# Fitting a minibinder to a sheet of mixed chemistry

How does a small protein cover a surface where greasy side chains alternate with amides and acids? Burying the first is favorable, but burying the others costs them their water unless they find new partners. This is the problem posed by the strands and loops of a DUF4489 domain-containing protein from *Clostridium niameyense*. All the structures and binding outcomes here are computed predictions, not laboratory measurements.

Target sequence: MPQNLTIRTGTDNIQNISQKITTTPITVSGTTELTKQIASLPITLNNVNSSVLICAYATCSIADTAAGTQIGPVYLQVTRPVDGVQTIIYQTEFQAKNIAYTANLALNNHFGFDWLDARPAPSMCPDICSTPNSAIACPGATINYTFNLYTPGLINATQTAGLQANDLYSFTLIEVPNNNQ

Starting binder, 67 residues: GLSISARLEGDDIVNEMRVELAGFRFELNNEFDVSSSTSPPDALVERAEEIALRIYPALRRVFDERS

The two are predicted to dock like this:
């Protein structure tokens, strides 16, 4: 079974990193709405005013046992709590090619993004920031990011899409200092 | 600066990444089991290195834009 171990070492100004790398496959199928959680990753910030850089890299598999012209739609979602409610803060689509294909399509494509989540901790510290004074800093705030595979429903019941078992995919969270700190 | 290393040790890829930017240090050391993958281990090592090479410019851009 894959294990991710993140160790922070060294001197002053070490920033926190959290990462999951795995080969475990996860896919969606069917023509109805479906969300599957890929990963849930915590990151504890050294500074409550830090931002979090989010990087995701994967090989996306797409398949259809019938002939067609398009597979999807399928999205990768990033969520975290906002005011105590798990909220989609970023969503991006990965789609099958929009070209005609014969039966038994199986394709793998590299996919990735990076996105900066600006200053998440003030809205994320319910234990400390649940008081009426929301300006109180939350030292050592731990933020749980969740990565989901989402479809409102694939075009045909013969389709599947998702993250490929025979390649690595990774989700990385990196604390980045804020210039206003 | 950037230093990356990925290698196979038994059924695990051992992955190390160190970045120094604008007086900050970022250090990642992990290992993950790839014994259930059908891919050749050398391809997975190369993939781990590719992931680190994609993270570094994203991180550098954030520092360049905020400095």
């Amino acid at each position: 079974m894959p294990q991710n171990l993140t160790i922070r070492t060294g001197t002053d100004n070490i920033q926190n990193i959290s990462q999951k790398i795995t080969t475990t496959p996860i896919t969606v199928s069917g023509t109805t709405e479906l969300t599957k959680q890929i990963a849930s990753l915590p990151i504890t910030l050294n500074n409550v005013n830090s931002s979090v850089l989010i990087c995701a890299y994967a090989t996306c598999s797409i398949a259809d046992t019938a002939a067609g012209t398009q597979i999807g739609p399928v999205y990768l979602q990033v969520t975290r709590p906002v005011d105590g409610v798990q909220t989609i803060i970023y969503q991006t689509e990965f789609q099958a090619k929009n070209i005609a294909y014969t039966a038994n399509l199986a394709l793998n494509n590299h996919f990735g993004f990076d996105w900066l989540d600006a200053r998440p901790a003030p809205s994320m510290c319910p234990d400390i920031c649940s008081t009426p004074n929301s300006a109180i800093a939350c030292p050592g705030a731990t933020i749980n990011y969740t990565f989901n595979l989402y479809t409102p429903g694939l075009i045909n019941a013969t389709q599947t899409a998702g993250l490929q078992a025979n390649d690595l995919y990774s989700f990385t969270l990196i604390e980045v200092p804020n210039n206003n700190q | 600066g950037l230093s990356i290393s990925a290698r196979l040790e038994g059924d695990d890829i051992v992955n190390e990444m160190r970045v120094e930017l604008a007086g900050f240090r970022f250090e990642l050391n992990n290992e993950f089991d790839v014994s259930s993958s059908t891919s050749p281990p050398d391809a997975l090592v190369e993939r781990a290195e590719e992931i680190a090479l994609r993270i570094y410019p994203a991180l550098r851009r954030v520092f360049d834009e905020r400095s």

The binder presents its third strand, a loop and a helix to the site. Every mutation is in the binder, and each trial is compared with the running best, initially the starting design.

## Trial 1

What happens with arginine in place of Phe24 and Glu31, aspartate in place of Ser39 and alanine in place of Arg47?

The design ranks far worse. Strand residue 24 trades packing on target Asn13, Gln15 and Pro177 for a salt bridge to target Asp12. The binder shifts, and its Arg25 loses backbone pairing with the target. Near target Asp167, Ala47 gives up a salt bridge while Asp39 adds a like charge, probably compounding the damage.

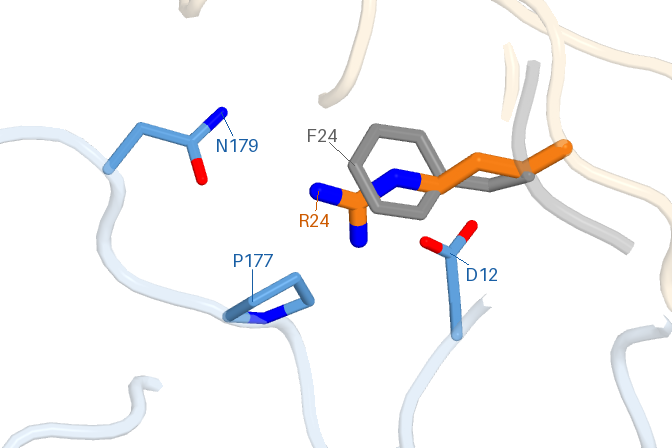
Arginine in place of Phe24 (old binder overlaid on the new pose), with target Asp12, Pro177 and Asn179; close-ups show old side chains gray, new ones orange and target residues blue. Here and below, any dashes link polar atoms that lie close in one sampled model; some don't hold up in repeat predictions, and the text doesn't count them.

## Trial 2

What about threonine in place of Asn30, glutamate in place of Ala43 and Asp64, and methionine in place of Phe63?

These are predicted to stabilize the complex, and all enter the running best. On the strand, Thr30 keeps the hydrogen bond to target Gln19 and adds packing against it; threonine's branched shape also suits strands. On the helix, Met63 covers target Val176 and Pro177 as phenylalanine did, and neither glutamate makes steady contact. Thr30 is a plausible contributor, but is not isolated.

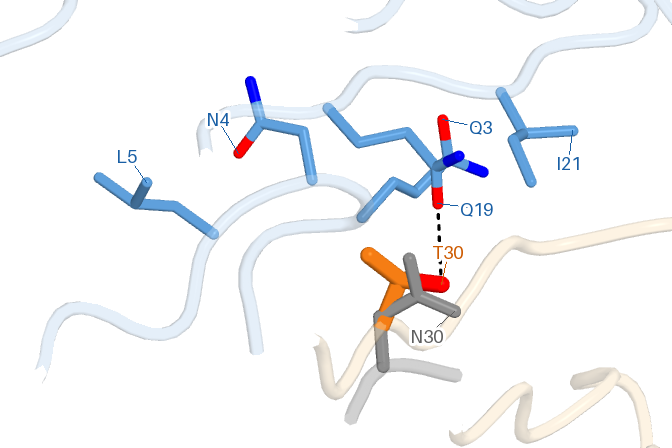
Threonine in place of Asn30, with target Gln19 and Ile21.

## Trial 3

How does the binder fare with leucine in place of Asn15 and arginine in place of Glu31?

It ranks better, and both mutations are carried forward. Their own contacts hardly explain why: second-strand Leu15 only grazes target Gln19 and Ile21, as asparagine did, and Arg31 has no steady partner. The benefit may be indirect, since binder Thr30 now packs on target Ile21 and binder Thr38 hydrogen-bonds to target Asn166.

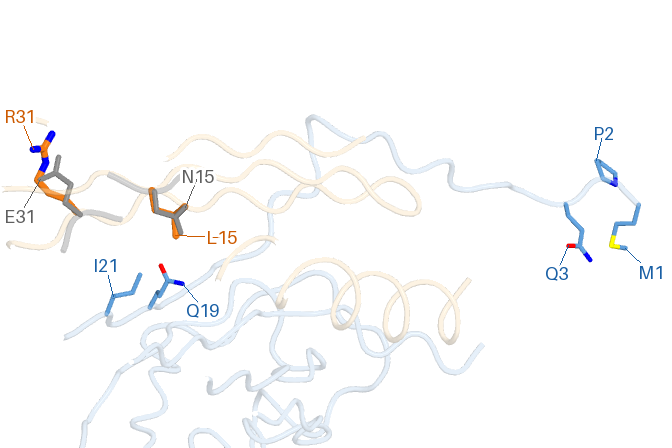
Arginine in place of Glu31 and leucine in place of Asn15, with target Gln3, Gln19 and Ile21.

## Trial 4

What follows from lysine in place of Thr30 and phenylalanine in place of Ala48?

The pair is predicted to be strongly deleterious. Lys30 loses threonine's hydrogen bond and packing, while Phe48 reaches from the helix onto target Ile21 and Leu168. That extra bulk may act as a wedge, for the binder moves and its Arg25 loses backbone pairing.

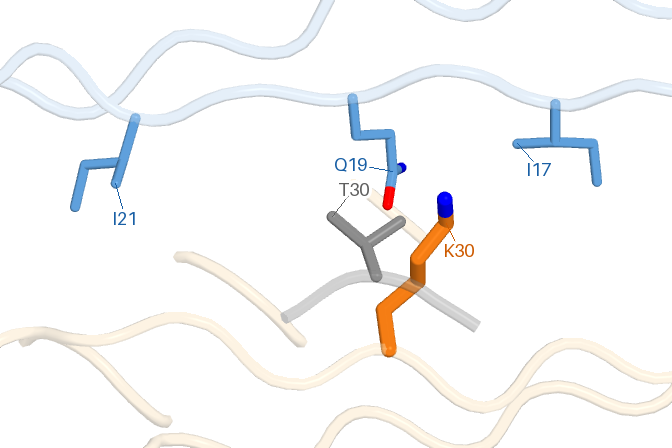
Lysine in place of Thr30, with target Ile17, Gln19 and Ile21.

## Trial 5

What comes of asparagine in place of Leu28, tryptophan in place of Phe32, phenylalanine in place of Leu44 and tyrosine in place of Arg61?

The design ranks worse. Trp32 retains packing on target Ile21 and Leu168, Phe44 extends its reach, and Asn28 hydrogen-bonds to target Gln19. However, Tyr61 forfeits the helix's salt bridge to target Asp114. That loss, or a polar residue against target Ile17 at position 28, may outweigh the gains.

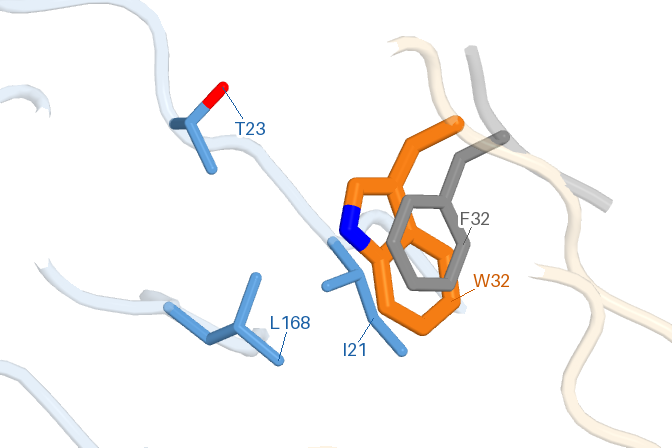
Tryptophan in place of Phe32, with target Ile21, Thr23 and Leu168.

## Trial 6

What is the effect of leucine in place of Phe24 and threonine in place of Leu28?

They are predicted to destabilize the complex. Leu24 still meets target Gln15 but no longer Asn13 or Pro177, and Thr28 keeps target Ile17 but loses Gln19. Both smaller side chains seem to leave the sheet less well covered.

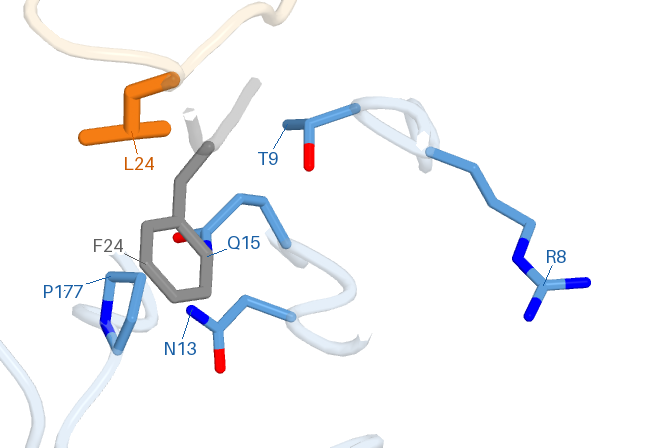
Leucine in place of Phe24, with target Asn13, Gln15 and Pro177.

## Trial 7

And proline in place of Phe24, with isoleucine in place of Leu59?

This variant ranks much worse. Pro24 makes no steady contact, the pose changes, and neighboring Arg25 loses its backbone bonds to target Asn13 and Gln15. Proline lacks the ring's reach and probably distorts the strand. On the helix, residue 59 moves from target Leu53 to Ile174.

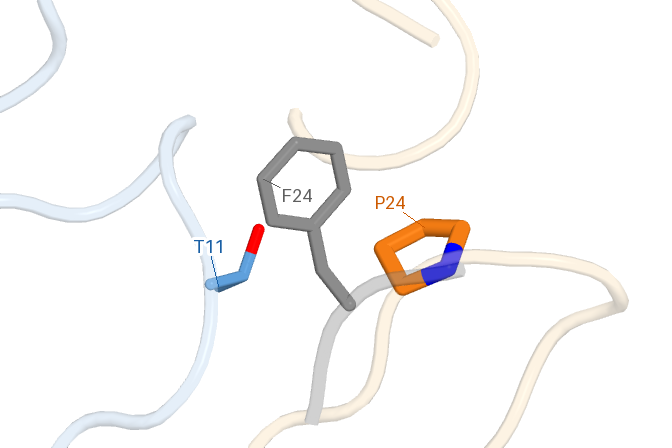
Proline in place of Phe24 (old binder overlaid on the new pose), with target Thr11.

## Trial 8

What do lysine in place of Phe32 and glutamate in place of Arg54 do?

Together they are predicted to destabilize the complex greatly. Lys32 keeps target Ile21 but loses Leu168, bringing charge to a greasy patch. Glu54 abandons the helix's packing and hydrogen bond with target Tyr57. Binder Arg25 also comes unpaired, suggesting that these supports matter across the interface.

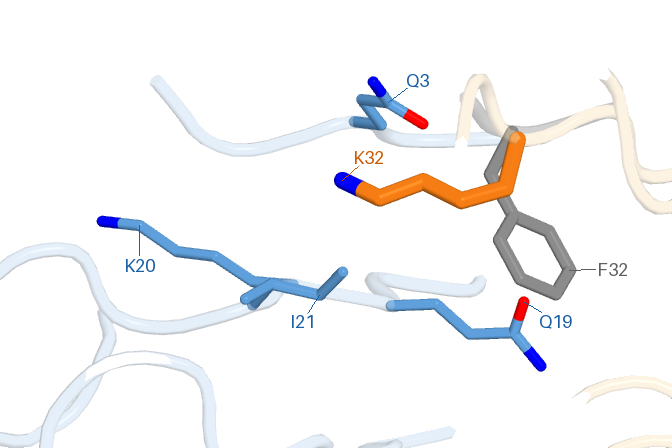
Lysine in place of Phe32 (old binder overlaid on the new pose), with target Gln19 and Ile21.

## Trial 9

How do proline in place of Arg25 and tyrosine in place of Ser39 compare?

They are predicted to be neutral, so the running best stands. Proline has no amide hydrogen and loses the backbone bond to target Asn13, yet keeps the one to Gln15 and packs on Asn13 and Ile14. In the loop, Tyr39 exchanges a hydrogen bond to target Asn166 for packing on Asn166 and Asp167. Gains and losses may cancel.

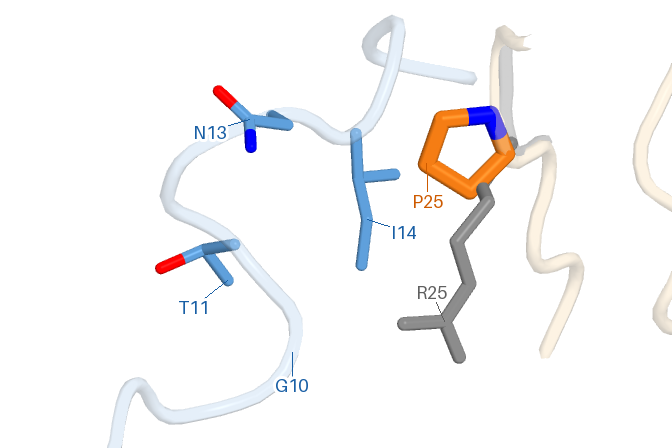
Proline in place of Arg25, with target Asn13 and Ile14.

## Trial 10

What about phenylalanine in place of Arg25 and leucine in place of Met63?

The result ranks far worse. The backbone of Phe25 bonds to target Gly10 instead of Asn13 and Gln15, suggesting a misaligned strand. Leu63 leaves target Val176 and Pro177, which both methionine and phenylalanine covered. Either change could be responsible.

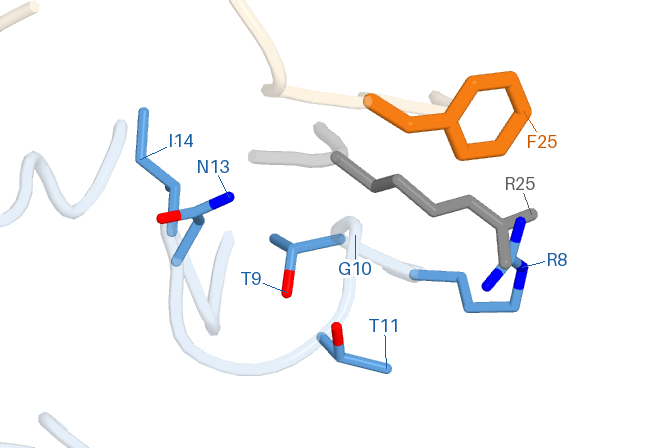
Phenylalanine in place of Arg25, with target Gly10, Asn13 and Ile14.

## Trial 11

What happens with histidine in place of Ile55 and glutamate in place of Arg66?

A large destabilization is predicted, with a shifted pose. His55 keeps target Cys55 but swaps Thr172 for Tyr57, placing a polar ring where a hydrocarbon sat. At the helix end, Glu66 cannot donate arginine's hydrogen bond to the backbone of target Pro177 and only brushes that region.

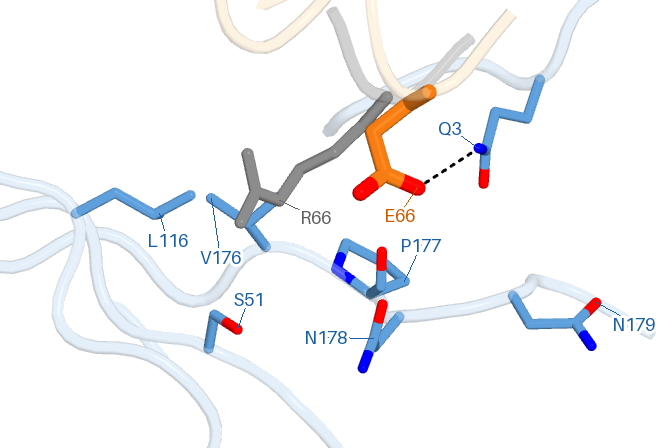
Glutamate in place of Arg66, with target Pro177, Asn178 and Asn179.

## Trial 12

What follows from phenylalanine in place of Leu15 and histidine in place of Arg54?

The design ranks much worse. Phe15 stays marginal to the interface, while His54 packs on target Tyr57 without arginine's hydrogen bond. Binder Thr30 loses packing on target Gln19, but new contacts appear elsewhere, so the contacts do not fully explain so large a drop.

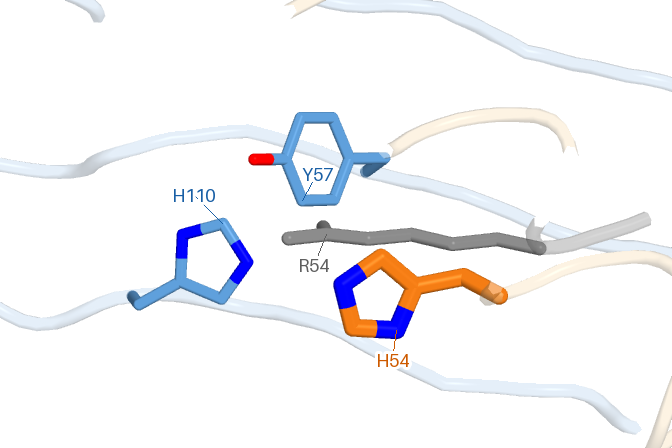
Histidine in place of Arg54, with target Tyr57 and His110.

## Trial 13

What comes of threonine in place of Phe24, tryptophan in place of Thr30, and leucine in place of Phe32 and Ile51?

The combination is predicted to be highly deleterious. Thr24 retains only target Gln15, Trp30 loses the hydrogen bond to target Gln19, and Leu32 no longer reaches target Leu168. On the helix, Leu51 trades target Ile21 for Tyr57. Losses along the strand probably add up.

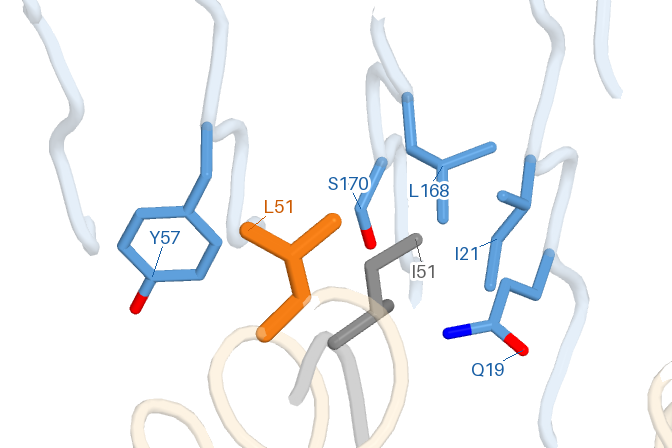
Leucine in place of Ile51, with target Ile21, Tyr57, Leu168 and Ser170.

## Trial 14

How does the binder fare with lysine in place of Glu27 and Arg61, alanine in place of Leu44 and leucine in place of Arg66?

It ranks far worse. Ala44 loses target Leu168, and Lys61, though still positive, does not keep the salt bridge to target Asp114. Leu66 still packs on target Pro177 and Asn179, and Lys27 remains peripheral. With the helix apparently less anchored, the binder shifts and its strand pairing suffers.

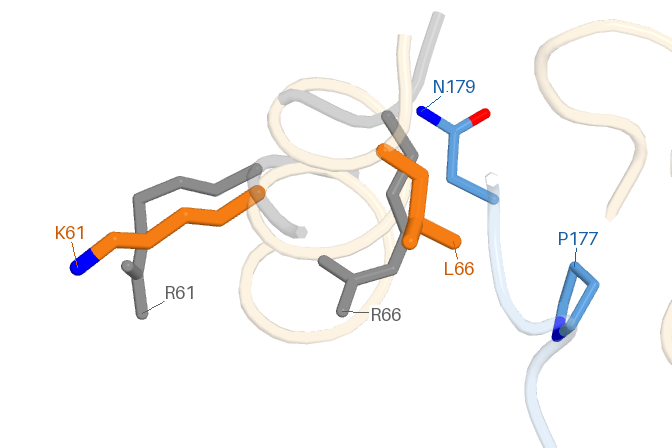
Leucine in place of Arg66 and lysine in place of Arg61 (old binder overlaid on the new pose), with target Pro177 and Asn179.

## Trial 15

What about leucine in place of Arg25, glutamate in place of Arg47, proline in place of Ala48 and phenylalanine in place of Leu59?

This ranks far worse, and its placement is too uncertain to read contacts from. On chemical grounds, Glu47 could repel target Asp167, arginine's former partner, and Pro48 could break the helix.

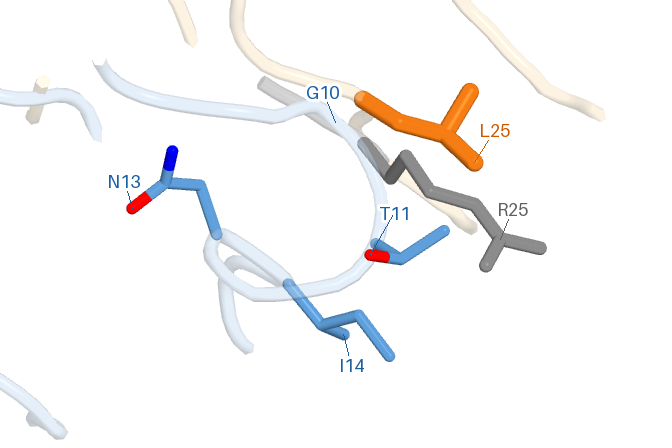
Leucine in place of Arg25 (variant overlaid on the earlier pose), with target Asn13 and Ile14.

## Trial 16

What is the effect of tyrosine in place of Gly23 and Phe32, isoleucine in place of Phe26 and lysine in place of Leu44?

They are predicted to destabilize the complex severely. Tyr23 loses glycine's backbone bond to target Asn13, Ile26 leaves target Gln15 and Ile174, and binder Arg25 comes unpaired. Tyr32 and Lys44 both give up packing on target Leu168, which likely prefers nonpolar neighbors.

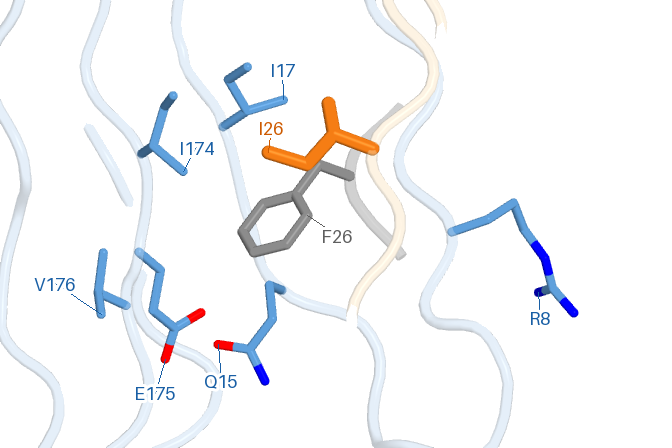
Isoleucine in place of Phe26, with target Arg8, Gln15 and Ile174.

## What does this target want from a binder?

The best design comes from trial 3. It ranks far better than the start and has a confidently predicted interface, carrying Leu15, Thr30, Arg31, Glu43, Met63 and Glu64.

Final sequence: GLSISARLEGDDIVLEMRVELAGFRFELNTRFDVSSSTSPPDELVERAEEIALRIYPALRRVMEERS

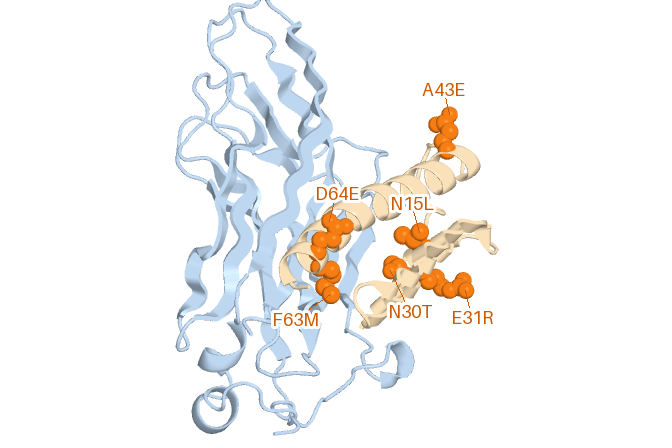
The final complex, with the target pale blue, the binder pale orange and side chains that differ from the start as orange spheres.

Because mutations came in groups, preferences at single positions are inferences. The predictions favor a binder strand paired through the backbone of residue 25 with target Asn13 and Gln15, flanked by aromatic Phe24 and Phe26. Further along, they favor Leu28 on target Ile17 and a small hydrogen-bonding Thr30 on target Gln19.

They also favor nonpolar cover: binder Phe32, Leu44 and Ile51 over the target's Ile21 and Leu168 patch, Ile55 on target Cys55 and Thr172, and Met63 on target Val176 and Pro177. Binder arginines serve the polar partners, with Arg47 at target Asp167, Arg54 at target Tyr57, Arg61 at target Asp114 and Arg66 at the backbone of target Pro177.

The predictions argue against replacing those arginines, shrinking the strand's aromatic rings, putting long or bulky side chains at binder position 30, and bringing charge onto the greasy patch or acid near target Asp167. Above all, they disfavor changes that pull the paired strands apart.